# Tuning a minibinder against the protein of bacterial RNase P

The target was the protein component of bacterial ribonuclease P, the enzyme that trims the 5′ ends of precursor tRNAs.

Target sequence: MKFSESLKKNKDFQIVYRTGNSLANRSLVMYKKENGLGKNRLGISVSKKVGNSVVRHHLTRLVRESYRLQEEHFKCGYDIVIVVRVSAKEITYADMESALIHLGKLHDIYNIS

The site centered on exposed strands bearing Ala24, Tyr31 and Val83, bordered by helical Tyr17, Arg18 and Lys49 and by loops carrying Arg26, Ser47 and Arg85 through Ser87. A 63-residue helical minibinder met it mainly through its second and third helices.

Starting binder: MTIEELLELMKEYAKTQSDSLGEWIEDNFLNDIEVVGKDNSSLEQILAKFLQDVRIFKEEQNQ

Predicted structure:
Amino acid sequence: MKFSESLKKNKDFQIVYRTGNSLANRSLVMYKKENGLGKNRLGISVSKKVGNSVVRHHLTRLVRESYRLQEEHFKCGYDIVIVVRVSAKEITYADMESALIHLGKLHDIYNIS
Amino acid sequence: MTIEELLELMKEYAKTQSDSLGEWIEDNFLNDIEVVGKDNSSLEQILAKFLQDVRIFKEEQNQ
């Protein structure tokens, strides 16, 4: 990621879950919380119910890559946690990108232009 | 009412509405809550998330 950090600590995920705003679509849940850092931090969670470790690693890479390519369009200053839903087990790259953009727009943190 | 009691009521409600909504709630909504952890959501947040998920399900069925 060019302008964003990874959210890595379990404590930071818990804070975002407890105090952030969440919206969902068929494929993803997106949590958003203002962080006051002037940059974004991206956390990714994939349920064990979605698949084995190979499947979960693949989905994590799809989310990270899709976000990286859209990173310039996201408003800065947010902790963003993406939960990949069971319905997204076989999601394509194109559909992952669309799902991220859709939630970014719903959260009003995605710049269209 | 506890979060556990609310989640059981939501599961029962979904089953009375339709088998497909019941499966949707079980496979997606309840799993999402398990991933995040029950202790990381208030009763109000869980209810709001549930209502959103029912709307998602119904909108996708009507396309």
């Amino acid at each position: 990621m060019k302008f964003s950090e990874s959210l890595k600590k379990n404590k930071d995920f818990q804070i975002v879950y407890r105090t952030g705003n969440s919206l969902a679509n068929r494929s993803l849940v997106m949590y958003k919380k203002e962080n006051g850092l002037g940059k974004n931090r991206l956390g990714i969670s994939v349920s064990k119910k979605v698949g084995n470790s190979v499947v979960r690693h693949h989905l994590t890479r799809l989310v990270r890559e899709s976000y990286r390519l859209q990173e310039e369009h996201f408003k800065c200053g947010y902790d963003i946690v993406i939960v990949v839903r069971v319905s997204a087990k076989e999601i394509t790259y194109a559909d992952m990108e669309s799902a991220l953009i859709h939630l970014g727009k719903l959260h009003d943190i995605y710049n269209i232009s | 009412m506890t979060i556990e009691e609310l989640l059981e009521l939501m599961k029962e409600y979904a089953k009375t509405q339709s088998d497909s909504l019941g499966e949707w709630i079980e496979d997606n909504f309840l799993n999402d809550i398990e991933v995040v952890g029950k202790d990381n959501s208030s009763l109000e947040q869980i209810l709001a998330k549930f209502l959103q998920d029912v709307r998602i399900f119904k909108e996708e069925q009507n396309q």

All structures and binding effects here were computed, not measured. Each step mutated the template, meaning the best design up to that point.

## 1. Glu60Leu

The Glu60Leu variant was predicted to bind far more tightly than the starting design, and it became the template. In the binder's third helix, Glu60 had packed against target Arg26 and formed a salt bridge with it. Leucine kept only the packing, and binder Asn40 lost a hydrogen bond to target Gln14. Arginine has a long hydrocarbon stem, and covering it may have been worth more than an exposed charge pair.

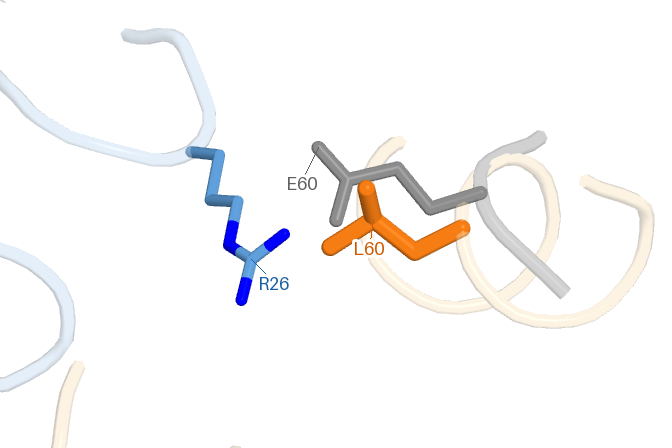
Glu60Leu beside target Arg26, with the old side chain in gray, the new one in orange and target residues in blue. Here and below, any dashes link polar atoms that lie close in one sampled model; the text follows the consensus of the predictions, so the two can differ.

## 2. Asn31Leu and Gln52Val

With Asn31Leu and Gln52Val in place, predicted binding fell sharply, so the template stood. In the second helix, Leu31 still lay against target Lys49 and Val86 but could not reproduce asparagine's hydrogen bond to Ser47. In the third, Gln52 had touched target Leu23 and Ala24 and bonded to the Ala24 backbone, whereas the shorter valine made no lasting contact. Binder Trp24, Asn28 and Asp32 also lost contacts. Either missing anchor could have contributed.

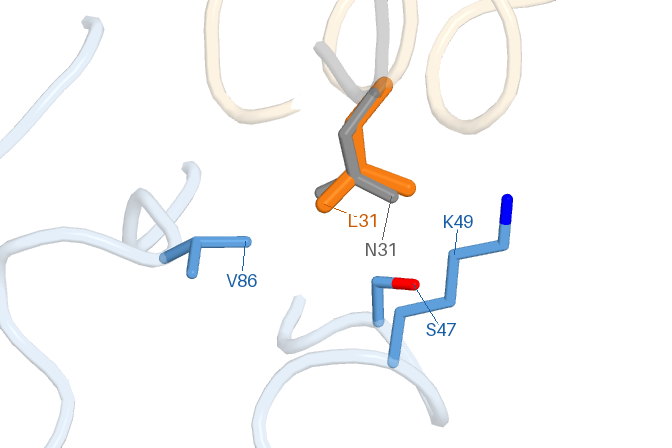
Asn31Leu with target Ser47, Lys49 and Val86.

## 3. Ile56Met and Leu60Ala

Modeled binding with Ile56Met and Leu60Ala worsened greatly, and both were discarded. Ile56 had rested on target Ala24 and Asn25, while methionine shifted toward Asn25 and Arg26. Ala60 no longer held contact with Arg26, and binder Gln52 let go of Ala24. The third helix seemed to need well-fitted bulk here, though the mutations shared the result.

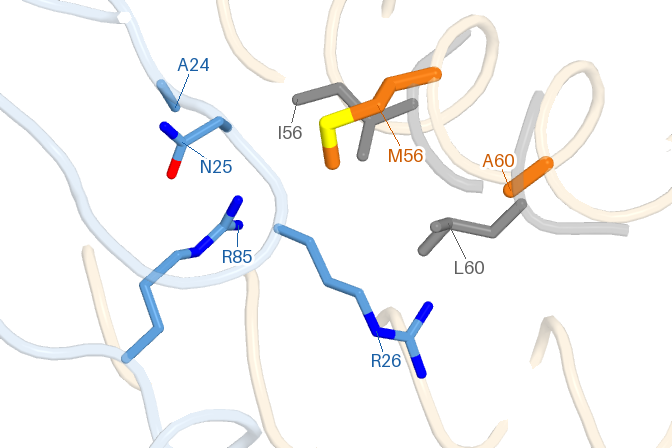
Ile56Met and Leu60Ala with target Ala24, Asn25, Arg26 and Arg85.

## 4. Phe29Ala, Glu34Arg and Gln45Lys

In the model, Phe29Ala, Glu34Arg and Gln45Lys left the binder much worse at binding, and the template was kept. The variant could not be placed reliably. Beforehand, Glu34 had formed a salt bridge with target Lys49, Phe29 had grazed Arg85, and Gln45 had brushed Arg18 and Gly20. Added positive charge may have been repelled by these basic residues, or losing the phenylalanine may have loosened the binder's fold.

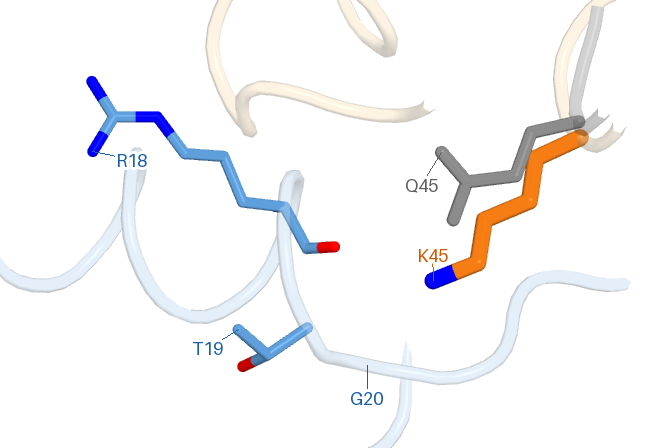
Gln45Lys near target Arg18, Thr19 and Gly20, with the variant laid onto the earlier pose.

## 5. Glu23Lys, Val36Ile and Asp39Glu

The variant carrying Glu23Lys, Val36Ile and Asp39Glu was predicted to bind more tightly and became the template. Binder position 23 made no stable target contact either way, and loop position 39 traded a glancing touch on target Arg18 for one on Gln14. Ile36, like valine, sat against target Tyr17 and Tyr31, where its extra carbon may have improved the fit. Elsewhere, binder Asn28 gained a hydrogen bond to the Val86 backbone, Asn40 regained its bond to Gln14, and Ile56 reached Arg26. No single mutation could be credited.

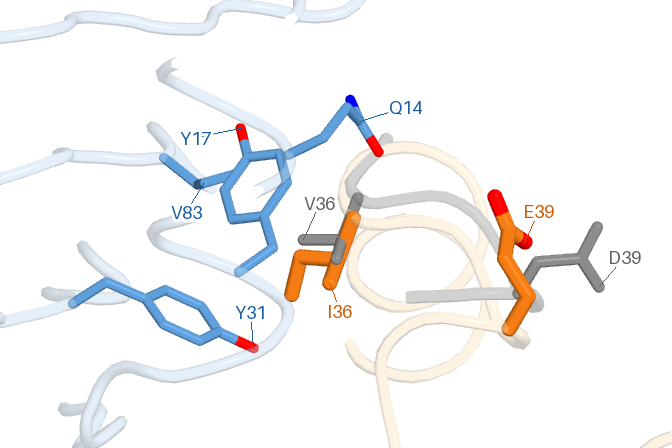
Val36Ile and Asp39Glu with target Gln14, Tyr17, Tyr31 and Val83.

## 6. Asn31His, Glu34Asp and Leu60Asn

With Asn31His, Glu34Asp and Leu60Asn, predicted binding fell, and none was retained. His31 preserved the hydrogen bond to target Ser47 and the packing on Lys49 and Val86. Position 34 had no lasting contact before or after, and Asn60 still touched Arg26. The contacts therefore did not explain the decline, although polar asparagine might cover the arginine's stem less well than leucine.

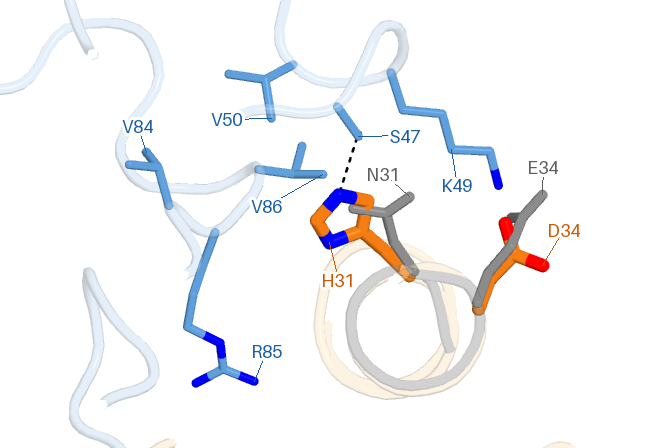
Asn31His and Glu34Asp near target Ser47, Lys49 and Val86.

## 7. Asp27Asn, Asp32Val and Ile36Leu

Computed binding with Asp27Asn, Asp32Val and Ile36Leu worsened greatly, leaving the template unchanged. No trustworthy arrangement emerged. In the template's second helix, Asp27 had touched target Val86, Asp32 had met Val29 and paired with Arg85, and Ile36 had lain against the two tyrosines. The mutations removed two negative charges facing a basic target and moved a side-chain branch, and any of these changes could have mattered.

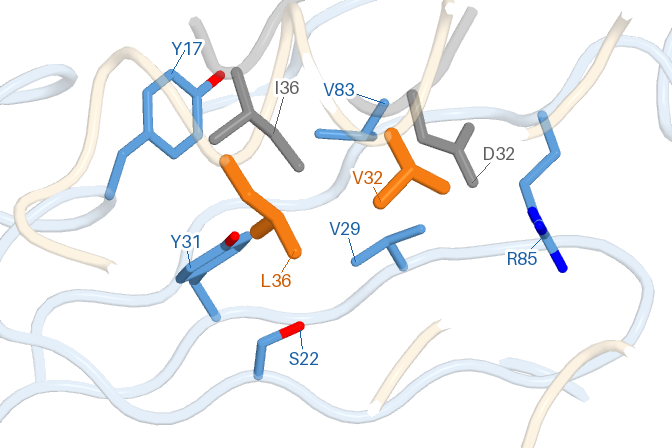
Asp32Val and Ile36Leu near target Tyr17, Val29, Tyr31 and Arg85, with the variant laid onto the earlier pose.

## 8. Asn40Val, Gln52Val and Leu60Gln

Asn40Val, Gln52Val and Leu60Gln appeared in the model to leave a much poorer binder, and they were dropped. Its position on the target became uncertain. Loop residue Asn40 had bonded to target Gln14 while lying against Tyr17 and Arg18, and Gln52 had bonded to the Ala24 backbone. Valine's side chain can make neither bond, and Gln60 put a polar group where leucine had covered Arg26.

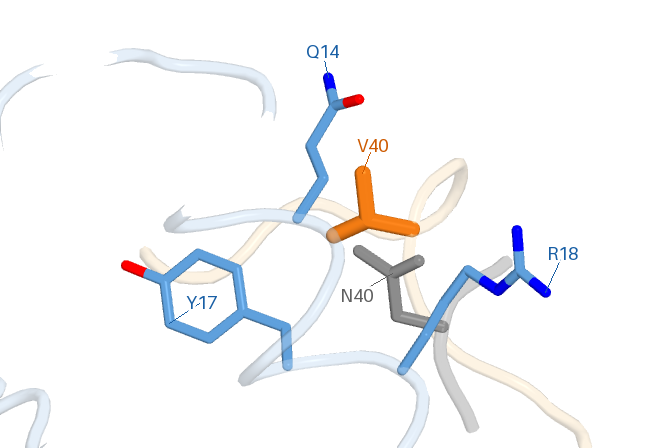
Asn40Val with target Gln14, Tyr17 and Arg18.

## 9. Asn28Leu

Against the template, the Asn28Leu variant was predicted to bind far more weakly and was set aside. From the second helix, Asn28 had hydrogen-bonded to the backbone of target Val86 and Ser87, and to the Ser87 side chain. Leucine merely leaned on Arg85 and Ser87, while binder Trp24 and Ile56 each lost a contact. As a lone mutation between residues of similar size, it suggested that this target loop needed a polar partner.

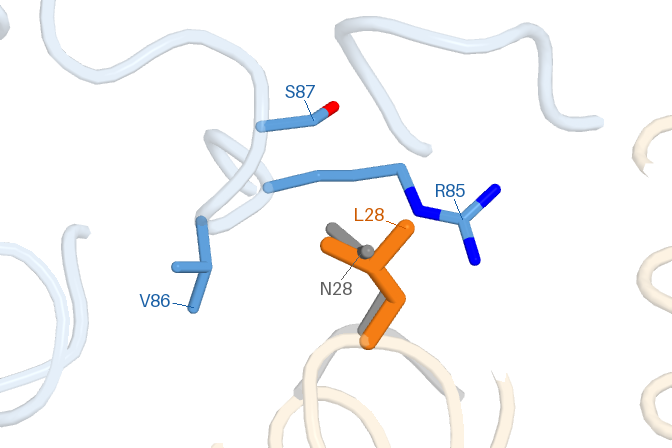
Asn28Leu with target Arg85, Val86 and Ser87.

## 10. Asp32Glu and Lys49Asn

With Asp32Glu and Lys49Asn in the binder, predicted binding dropped steeply, so the template remained. No dependable docking was found. Asp32 had touched target Val29 and paired with Arg85, and the binder's own Lys49, in the third helix, had bonded to target Tyr31. Glutamate kept the charge but may have been too long, while asparagine may have fallen short of the tyrosine.

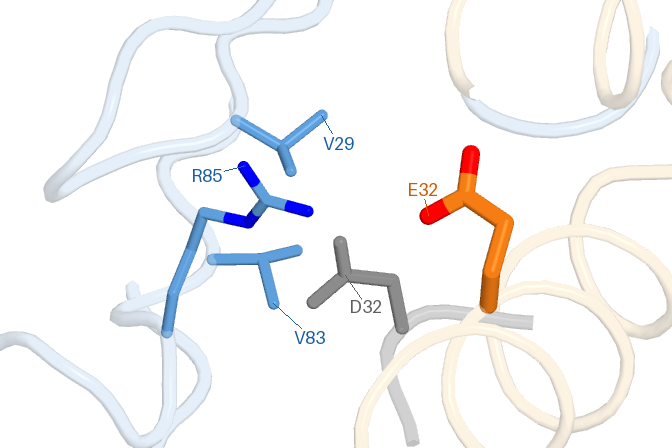
Asp32Glu near target Val29, Val83 and Arg85, with the variant laid onto the earlier pose.

## 11. Phe29Met and Val35Thr

Modeled binding with Phe29Met and Val35Thr worsened greatly, and neither was kept. The complex was too uncertain to interpret. Val35 had nestled against target Ser47 and Val83, and threonine would put a hydroxyl into that partly nonpolar spot. Phe29 had only grazed Arg85, but its ring may have supported the binder's fold.

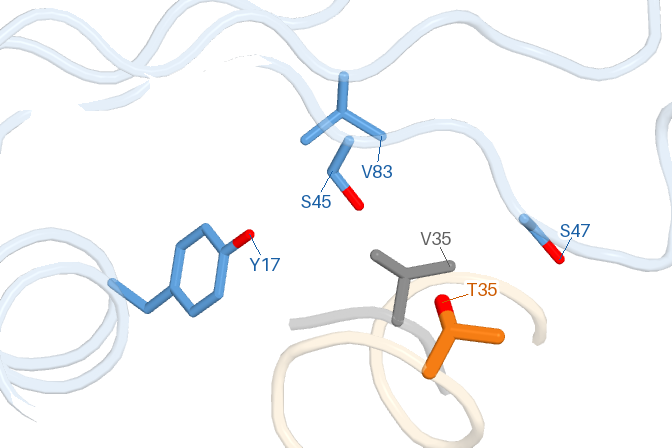
Val35Thr with target Tyr17, Ser45, Ser47 and Val83.

## 12. Ile36Leu, Glu39Leu and Ile56Gln

In the model, Ile36Leu, Glu39Leu and Ile56Gln made binding much worse, and the template stayed. The variant had no credible placement. Ile36 had packed against target Tyr17 and Tyr31, Ile56 had spanned Ala24 through Arg26, and Glu39 had just brushed Gln14. Reshaping one hydrophobic contact while making another polar could have undermined both helices' grip.

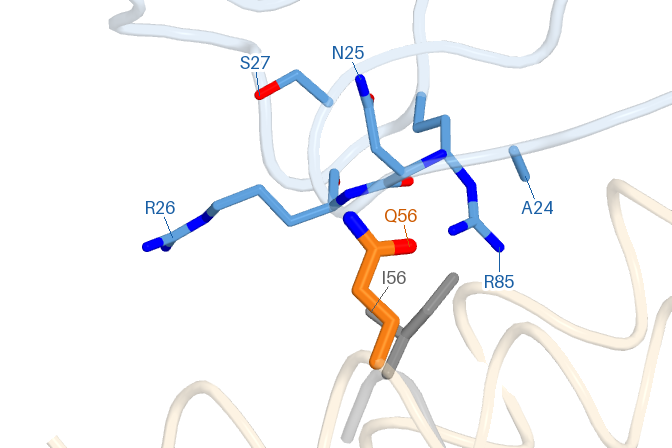
Ile56Gln near target Ala24, Asn25 and Arg26, with the variant laid onto the earlier pose.

## 13. Gln63Met

The Gln63Met variant was predicted to bind about as well as the template and did not replace it. The terminal glutamine had only skimmed target Arg26, and methionine made no lasting contact. Binder Lys49 gained a hydrogen bond to target Ser22 without evident benefit. The binder's tip seemed to contribute little.

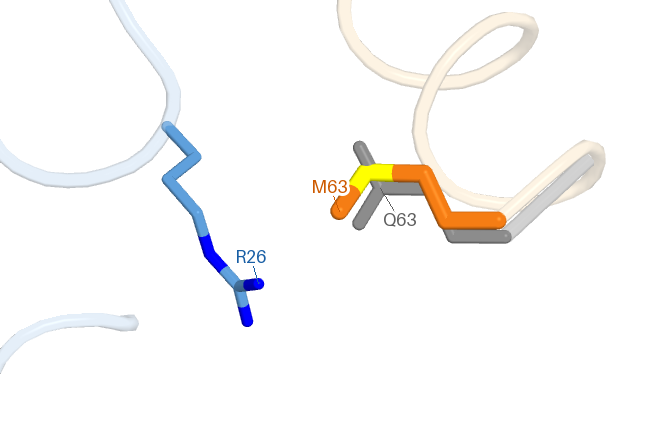
Gln63Met near target Arg26.

## 14. Met10Leu and Asp19Pro

With Met10Leu and Asp19Pro in place, predicted binding stayed about level, and the template was retained. Neither position, in the first and second helices respectively, held a target contact before or after. Proline often disrupts helices, but it may have been tolerated near a helix's beginning.

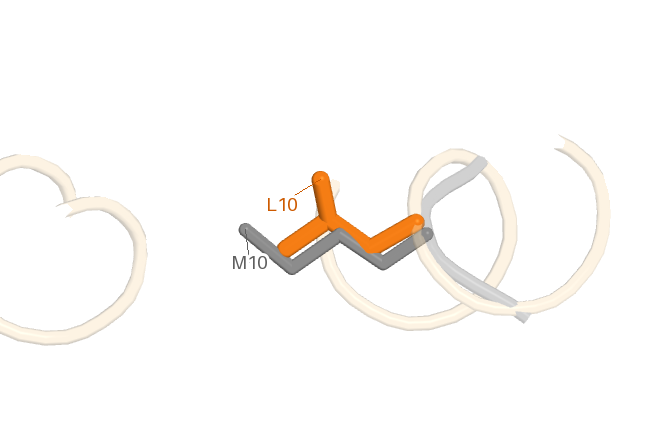
Met10Leu, with no target residue close enough to be drawn.

## 15. Asn31Asp and Lys49Met

Computed binding with Asn31Asp and Lys49Met improved, and this variant became the template. Asp31 kept the hydrogen bond to target Ser47 and the packing on target Lys49 and Val86. Met49 gave up the bond to target Tyr31, only grazing it and Ser22. Binder Gln45 gained a bond to the Tyr17 backbone, while Asn28 kept only its bond to the Ser87 backbone. Both mutations made the binder more negative, which plausibly suited the basic site, though Asp31 showed no salt bridge and their effects were not separated.

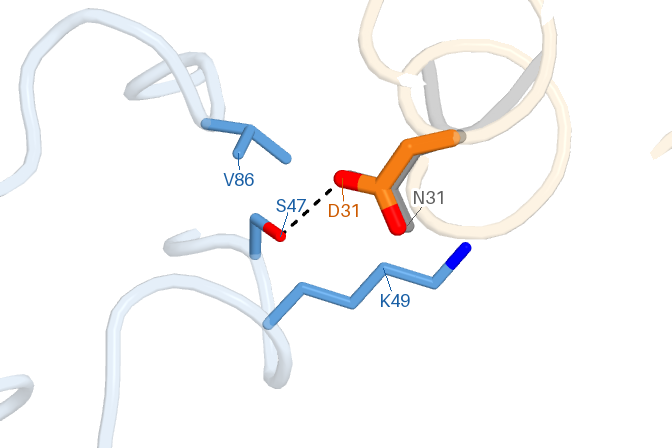
Asn31Asp with target Ser47, Lys49 and Val86.

## 16. Ile36Tyr and Ser41Lys

Ile36Tyr and Ser41Lys appeared in the model to leave the binder far worse at binding, and both were discarded. No convincing complex formed. Ile36 had fitted against target Tyr17 and Tyr31, where another ring may have been too bulky. Loop residue Ser41 had lightly touched Tyr31, and lysine added both length and positive charge there.

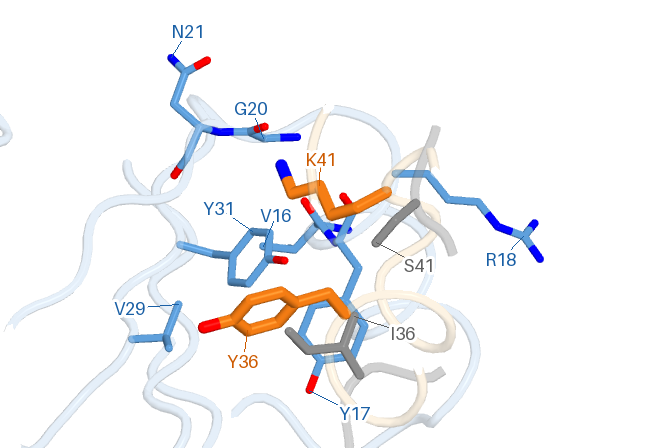
Ile36Tyr and Ser41Lys near target Tyr17, Arg18 and Tyr31, with the variant laid onto the earlier pose.

## What the predictions favored

The best design came from step 15 and carried Glu23Lys, Asn31Asp, Val36Ile, Asp39Glu, Lys49Met and Glu60Leu. It was predicted to bind far better than the start, with a confidently modeled interface.

Final binder: MTIEELLELMKEYAKTQSDSLGKWIEDNFLDDIEVIGKENSSLEQILAMFLQDVRIFKELQNQ

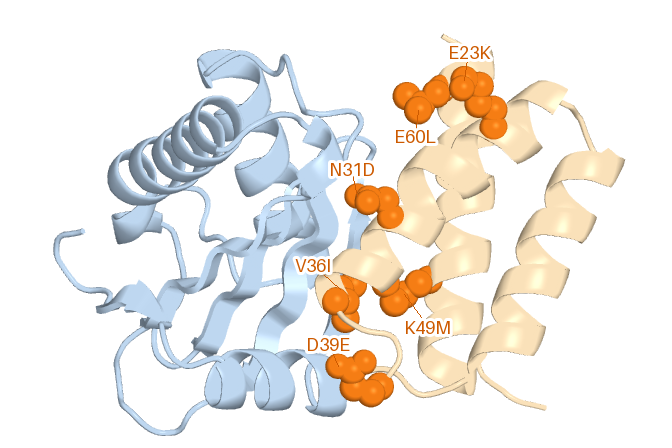
The final complex, with the target in pale blue, the binder in pale orange and side chains that differ from the start as orange spheres.

The predictions favored fitted aliphatic side chains at binder positions 35, 36, 56 and 60: valine against target Val83, isoleucine against Tyr17 and Tyr31, isoleucine along Ala24 through Arg26, and leucine on Arg26. Around these, they favored hydrogen-bonding partners: Asn28 for the Ser87 backbone, Asp31 for Ser47, Asn40 for Arg18, and Gln45 and Gln52 for the Tyr17 and Ala24 backbones. Binder Asp32 and Asp53 supplied negative charge to target Arg85.

Only the preferences for leucine over glutamate at 60 and asparagine over leucine at 28 rested on single mutations, so the rest were less certain. On balance, the predictions argued against replacing those polar anchors with hydrocarbon, shrinking, enlarging or polarizing the aliphatic contacts, and adding positive charge facing this basic site.